The target is 5938_t:CDS:1, a protein from the fungus Paraglomus; the sequence used may be a single domain of it.

Target sequence: MAQELFASIIASMHLQNLFSTLHNKKHEKPSEILRDTFGFLLKRQESSIPETGLGVYLHGRAKKGYIVSMYPGTIYFSGDPMFLVSLNNSYILKCTNGFFFDGKPYGLSKYIFKSLYKRINYPGVFPTCDISWLEKNDEDLKNPLTIGQFVNNGTSIYKANVRYQELEIDSLPIELWKYIPNIHYANNESIAKAKKVVVLVATRDIKDEELFSTYIDVS

Starting binder: SIRKEYLKTYEELDEVLDEKDLVGEPEFQKILKELQKKFKNVEDASDDELEDLIEELRKFIKKAEEKS

A model of the two together, with the target as the first chain:
């Protein structure tokens, strides 16, 4: 309990450092900033699991306990109308306390996220979140961590090396909100100061390998 | 089957939403919000409810295809 809270504070500090660096060095490629700041690059490419489509590869090094990715998409709370998006959707991440993240980067899910993105306002601030996670090319991502929905579940053969972790980022400077890849579905036009995200955390040291998640274990 | 027809229609919806830029069109946003409220759980839906949903999705797709 206390150890997980402390790890969450450290994770939040590391994300805010990355976001600050992305903001201050906006003429540099986000992927290069990620490498310089976190020590690795992420790339979507064909999974090592046969006939599974895309997976996420980490090029470089990540230590156990460090953030390696973020799970993008629309956040639904228990009771929100999500039936149309839920059937046959492999990008739904079930979280604690009745929250769900929909990371499907096309079709209805994409349409919903873009519509929310256009409608959410905060005086003098736009954009208020990251929409670049919808891009097909990794080099077009403004937040280069936001491909976590492509991380495949581990199996007995392809062993998991990351886990999901829910995180709230308190007091994020307004100019950095554009790197948060999530929007709440709820019909509430106010923007909360604490930003709810899901990160993927290395469960062991990772070097130049595909990421595989634990089964639906969000702490 | 009616569930197979629903899934096929849903895939067509996904395609038209990717091909047409309907973001910011209040009419389409309103229709989708109403559909999401009306149909709470497709897995428990009766054949009659699925037929109604398919009809509504086809109306939406046709309207979206007519948009320039």
């Amino acid at each position: 309990m206390a150890q997980e809270l402390f790890a969450s504070i450290i994770a939040s500090m590391h994300l805010q450092n990355l976001f600050s660096t992305l903001h201050n060095k906006k003429h540099e490629k986000p992927s290069e900033i990620l490498r310089d700041t976190f020590g690795f690059l992420l790339k979507r490419q064909e999974s090592s699991i046969p006939e599974t489509g895309l997976g996420v590869y980490l090029h470089g090094r990540a230590k156990k306990g460090y953030i390696v990715s973020m799970y993008p998409g629309t956040i639904y709370f228990s009771g929100d109308p999500m039936f149309l998006v839920s059937l046959n959707n492999s990008y739904i991440l079930k979280c604690t306390n009745g929250f769900f993240f929909d990371g499907k980067p096309y079709g209805l899910s994409k349409y919903i996220f873009k519509s929310l993105y256009k409608r959410i306002n905060y005086p003098g601030v736009f954009p208020t979140c990251d929409i670049s996670w919808l891009e097909k090319n990794d080099e077009d991502l403004k937040n280069p961590l936001t491909i976590g929905q492509f991380v495949n579940n581990g199996t007995s053969i392809y062993k998991a090396n990351v886990r999901y972790q829910e995180l709230e980022i308190d007091s994020l400077p307004i100019e950095l909100w554009k790197y948060i890849p999530n929007i709440h579905y709820a019909n509430n036009e106010s923007i909360a100061k604490a930003k709810k995200v899901v990160v993927l955390v290395a469960t062991r040291d990772i070097k130049d390998e595909e990421l595989f998640s634990t089964y639906i274990d969000v702490s | 089957s009616i569930r197979k027809e629903y899934l096929k229609t849903y895939e067509e919806l996904d395609e038209v939403l990717d091909e047409k830029d309907l973001v910011g069109e209040p009419e389409f946003q309103k229709i989708l919000k109403e559909l999401q409220k009306k149909f709470k759980n497709v897995e428990d839906a009766s054949d009659d409810e699925l037929e109604d949903l398919i009809e509504e999705l086809r109306k939406f797709i046709k309207k979206a295809e007519e948009k320039s």

The site is largely helical and comprises target residues from P81 to N88 and from K104 to R119, along with Y76 and Y185. The 68-residue minibinder meets it mainly through helices 1 and 2 and their adjoining loops. Every residue named here with a number above 68 is the target's, and the rest are the binder's. All structures and binding effects are predicted in silico, not measured.

## Round 1: L17M

Binder L17, in helix 1, rests against target G107, L108 and Y111. L17M scores far below the starting design, which remains the working design. The variant cannot be placed reliably on the target; perhaps branched leucine fits this spot more closely than flexible methionine.

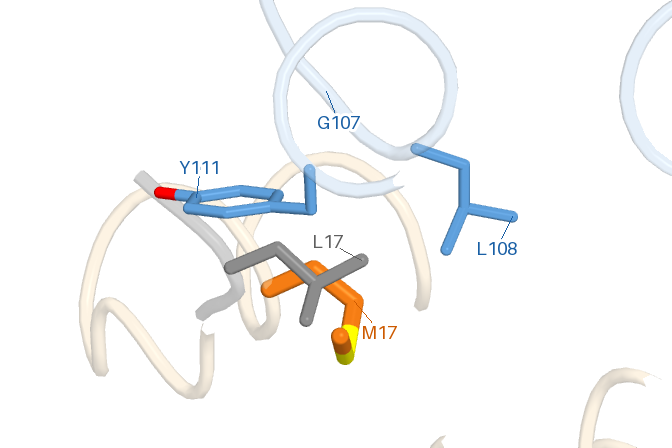
L17M beside target G107, L108 and Y111, with the old side chain gray, the new one orange and target residues blue. The close-ups each come from a single predicted structure, whose polar contacts are dashed; some don't hold up in repeat predictions, and the text doesn't count them.

## Round 2: D14Q

In helix 1, D14 forms a salt bridge with target K104, touches G107 and hydrogen-bonds to the L108 backbone. With D14Q, predicted affinity is far lower. No dependable complex emerges, plausibly because glutamine lacks the charge and overshoots the backbone partner.

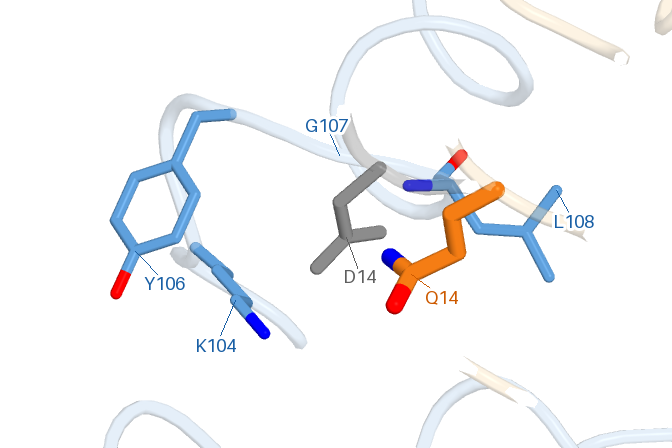
D14Q with target K104, Y106, G107 and L108.

## Round 3: D14S and L17Y

These mutations replace both the partner of target K104 and the leucine lying on G107, L108 and Y111. The pair ranks far worse. Its placement is uncertain, and the likely cost of losing aspartate cannot be separated from that of adding tyrosine.

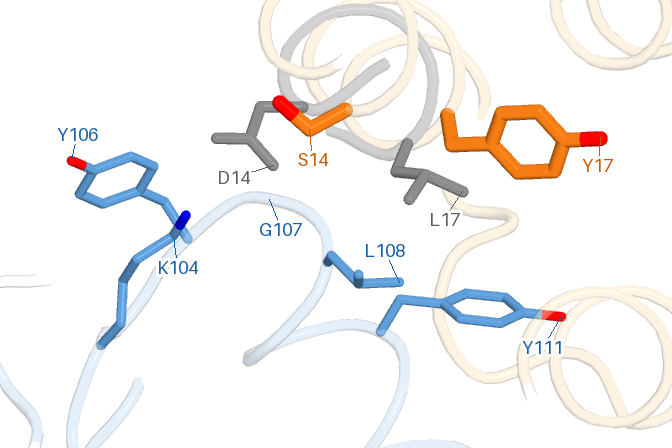
D14S and L17Y laid onto the earlier pose, near target K104, G107, L108 and Y111.

## Round 4: V23F and Q36I

Loop residue V23 contacts target Y111, K114 and K118. Q36, in helix 2, lies against P81, F83 and L84 and hydrogen-bonds to Y185 and the P81 backbone. The variant scores about level with the working design and is not kept. F23 retains only Y111 and I36 only L84, while binder L7 gains N88 and Y10 loses L108. Added hydrophobicity may offset the lost hydrogen bonds.

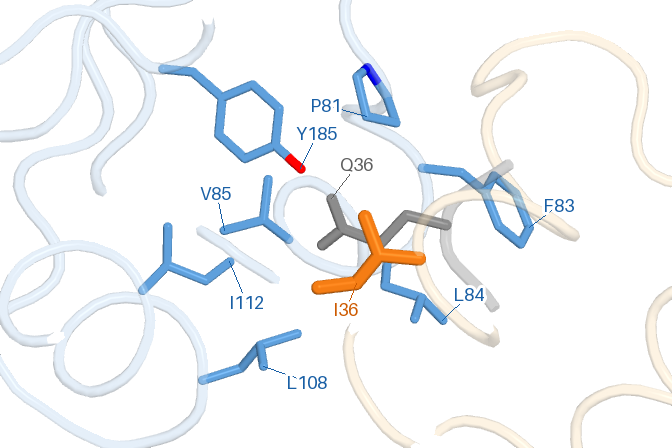
Q36I among target P81, F83, L84 and Y185.

## Round 5: L17Y and Q29M

L17 covers target G107, L108 and Y111, while Q29 in helix 2 touches S115 and bonds through its own backbone to Y111. This combination underperforms in silico. Y17 keeps just Y111, M29 reaches I112 and L116, and binder D21 gains a salt bridge to K110. The losses at position 17 may outweigh the gains, though neither mutation is isolated.

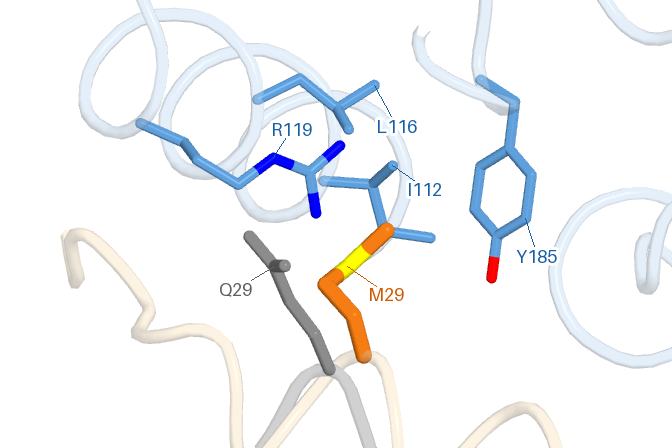
Q29M near target I112 and L116, with the old binder laid onto the new pose.

## Round 6: F28Y

F28, in helix 2, only grazes target Y111. Adding a hydroxyl lowers predicted affinity. Y28 is equally peripheral, while Q36 loses its hydrogen bond to Y185 and K33 no longer sits near R119, which suggests an indirect effect on how the helix settles.

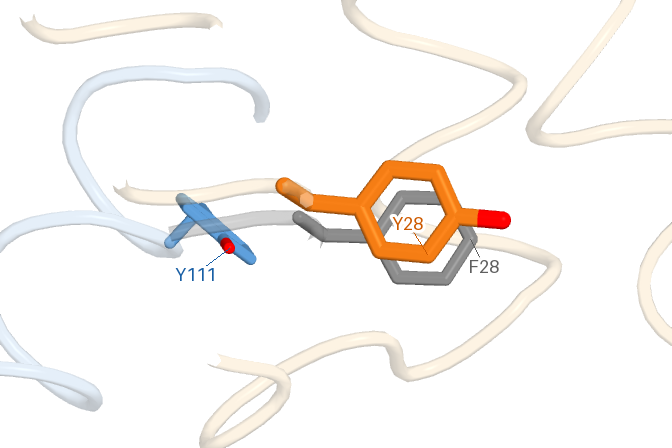
F28Y next to target Y111.

## Round 7: E25K and F39L

Both positions lie in binder loops: E25 brushes target Y111, and F39 leans on F83. The variant scores far below the working design. It has no trustworthy pose; removing the aromatic ring, reversing the charge, or both could be responsible.

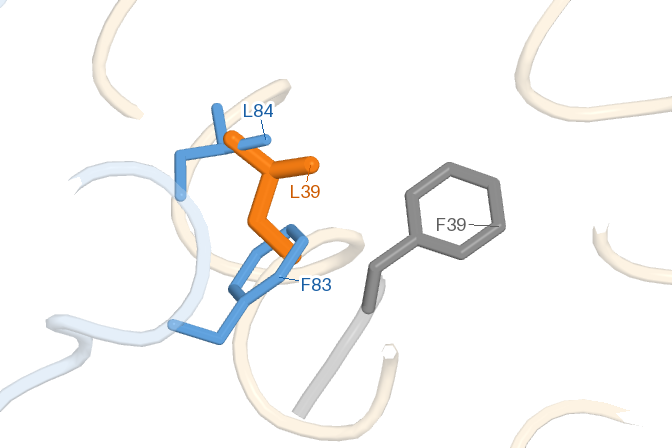
F39L laid onto the earlier pose, beside target F83 and L84.

## Round 8: E25S and L35F

E25 has little contact with target Y111, and L35 in helix 2 has little with F83 and L84. Together the mutations rank far worse. No reliable pose is found, and such faint original contacts do not explain why.

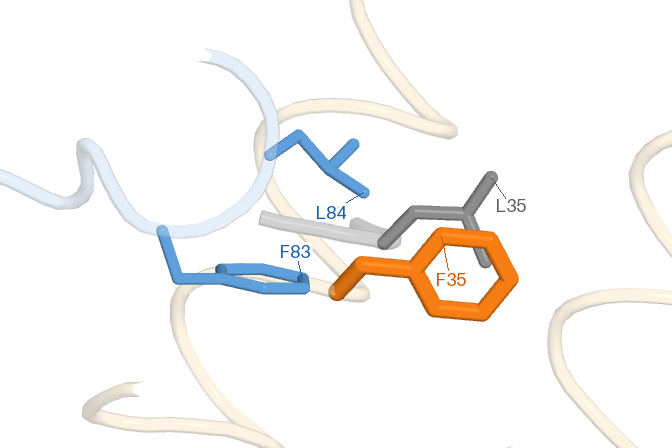
L35F laid onto the earlier pose, near target F83 and L84.

## Round 9: F39W

This mutation enlarges the ring that meets target F83. Predicted affinity is much lower. The binder's position becomes uncertain, suggesting that ring size and shape matter here and aromaticity alone is insufficient.

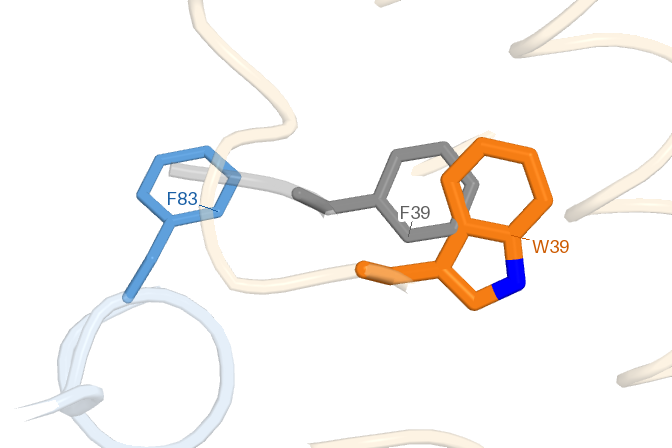
F39W with target F83.

## Round 10: D14Y and L35E

D14 engages target K104, G107 and L108, whereas L35 skirts F83 and L84. The variant underperforms by a wide margin in silico. It docks differently, with Y14 against L108, Y111, I112 and S115 and E35 lacking a consistent partner. Losing the salt bridge and charging a hydrophobic position could each disfavor the original arrangement.

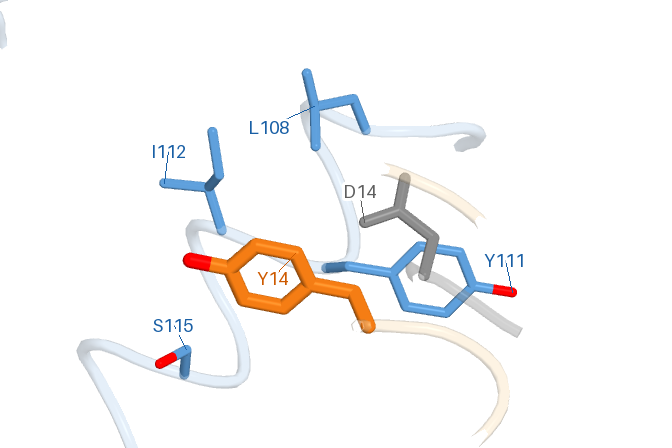
D14Y among target L108, Y111, I112 and S115, with the old binder laid onto the new pose.

## Round 11: K33F

K33, in helix 2, holds its positive charge near that of target R119. K33F outperforms the start in silico and becomes the working design. The ring nestles against I112, S115, L116 and Y185, probably replacing repulsion with hydrophobic burial. Binder L7 also gains N88, and Q36 trades its Y185 hydrogen bond for one to the L84 backbone.

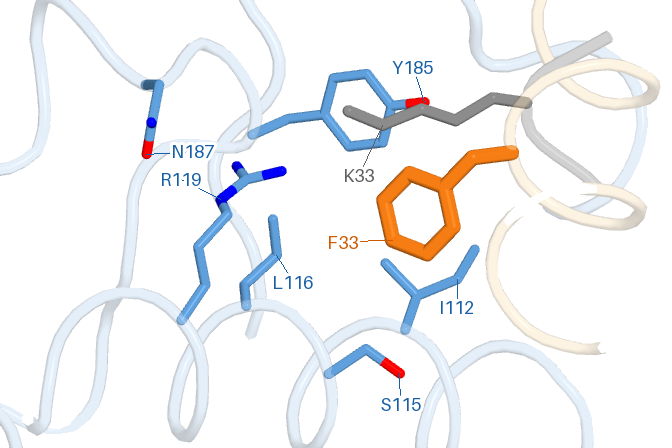
K33F with target I112, S115, L116, R119 and Y185.

## Round 12: K37L and K40S

K37 in helix 2 scarcely reaches target P81, and loop residue K40 scarcely reaches M82 and F83. The pair ranks worse than the working design. L37 and S40 stay marginal, but L7 loses L87 and Q36 loses its bond to the L84 backbone, so the cost may be indirect.

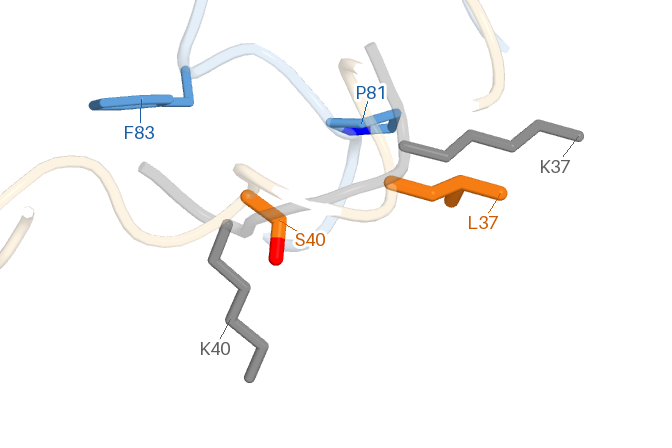
K37L and K40S near target P81 and F83.

## Round 13: L32I and Q36M

In the working design, L32 of helix 2 contacts target Y111. Q36 touches P81 and Y185 and hydrogen-bonds to the P81 and L84 backbones. Predicted affinity is higher, and both mutations are carried forward. I32 meets L108 and Y111, while M36 extends among Y76, L84, V85, I112 and Y185. Methionine's reach may suit this hydrophobic patch better than the isoleucine of round 4, but the backgrounds differ and the gain belongs to the pair.

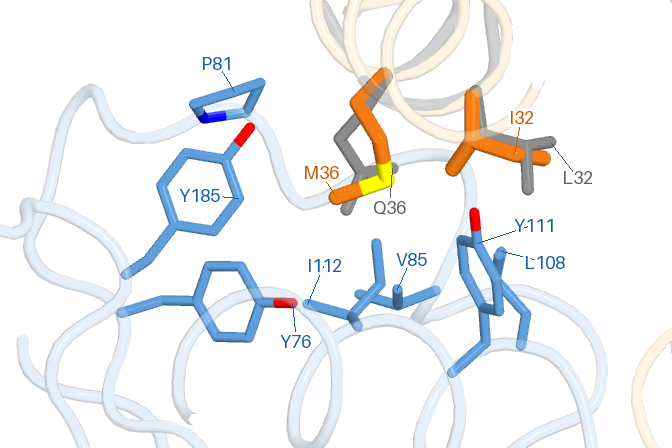
L32I and Q36M among target Y76, V85, L108, Y111, I112 and Y185.

## Round 14: N41M

Loop residue N41 sits at the fringe of target F83. The ranking is essentially unchanged, and N41 stays. M41 likewise only skims the ring, so it probably buries little extra surface.

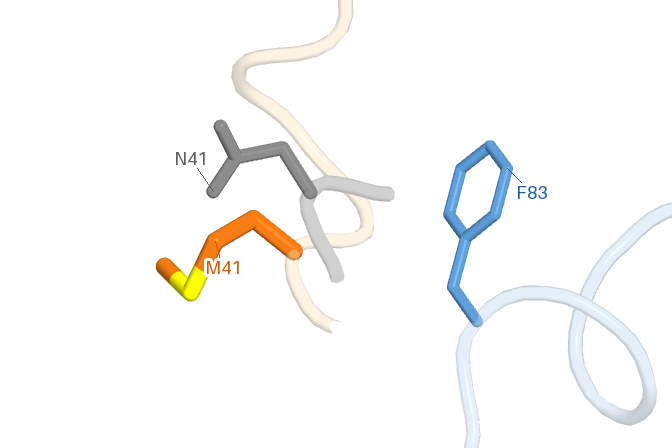
N41M beside target F83.

## Round 15: V23Q

V23 lies against target Y111, K114 and K118. V23Q scores on a par with the working design and is not adopted. Q23 keeps Y111 and K114 and hydrogen-bonds to the Y111 and S115 backbones. Those bonds may just repay the loss of K118 and the cost of stripping water from an amide.

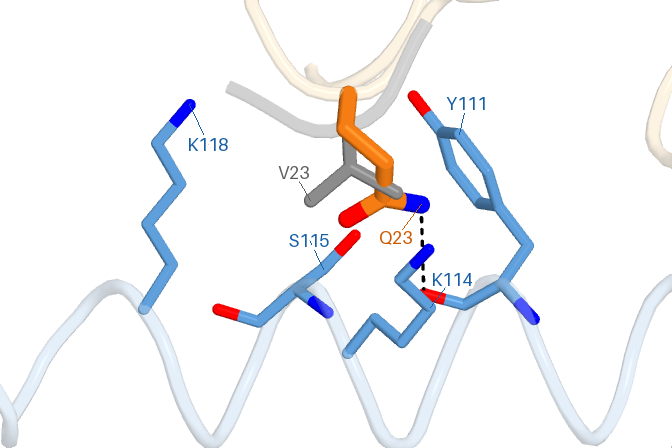
V23Q with target Y111, K114, S115 and K118.

## Final design

The best design carries L32I, K33F and Q36M. It ranks far better than the start, and its interface is predicted with confidence.

Final binder: SIRKEYLKTYEELDEVLDEKDLVGEPEFQKIIFELMKKFKNVEDASDDELEDLIEELRKFIKKAEEKS

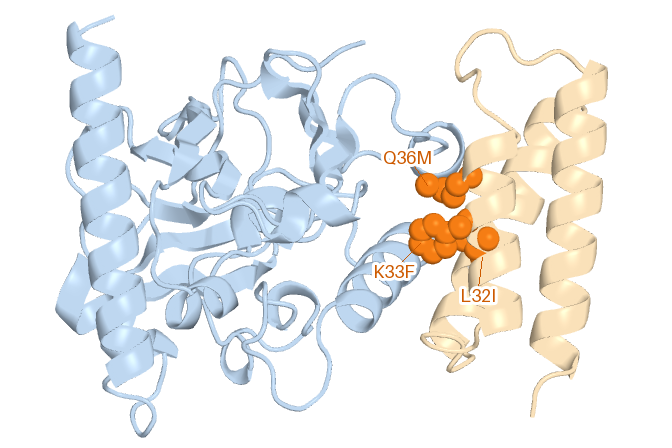
The final complex, with the target pale blue, the binder pale orange and the mutated side chains as orange spheres.

## What the predictions favor

On helix 1, the predictions favor a short acid at binder position 14, pairing with target K104 and the L108 backbone, and leucine at 17 against G107, L108 and Y111. Binder Y10 and D18 add hydrogen bonds to the target backbone, though neither is varied.

On helix 2, they favor hydrophobic side chains: a ring at 33 facing target I112, L116 and Y185, and, as a pair, isoleucine at 32 on L108 and Y111 with methionine at 36 reaching Y76, L84 and V85. In the loops, phenylalanine at 39 is preferred against target F83, while 23 accepts valine or glutamine and 41 asparagine or methionine.

The predictions argue against a positive charge beside target R119, replacing D14, L17 or F39, and adding a hydroxyl to F28. Light contact does not make a position safe to change: variants involving E25, L35, K37 or K40 all rank worse, although these are tested only in pairs.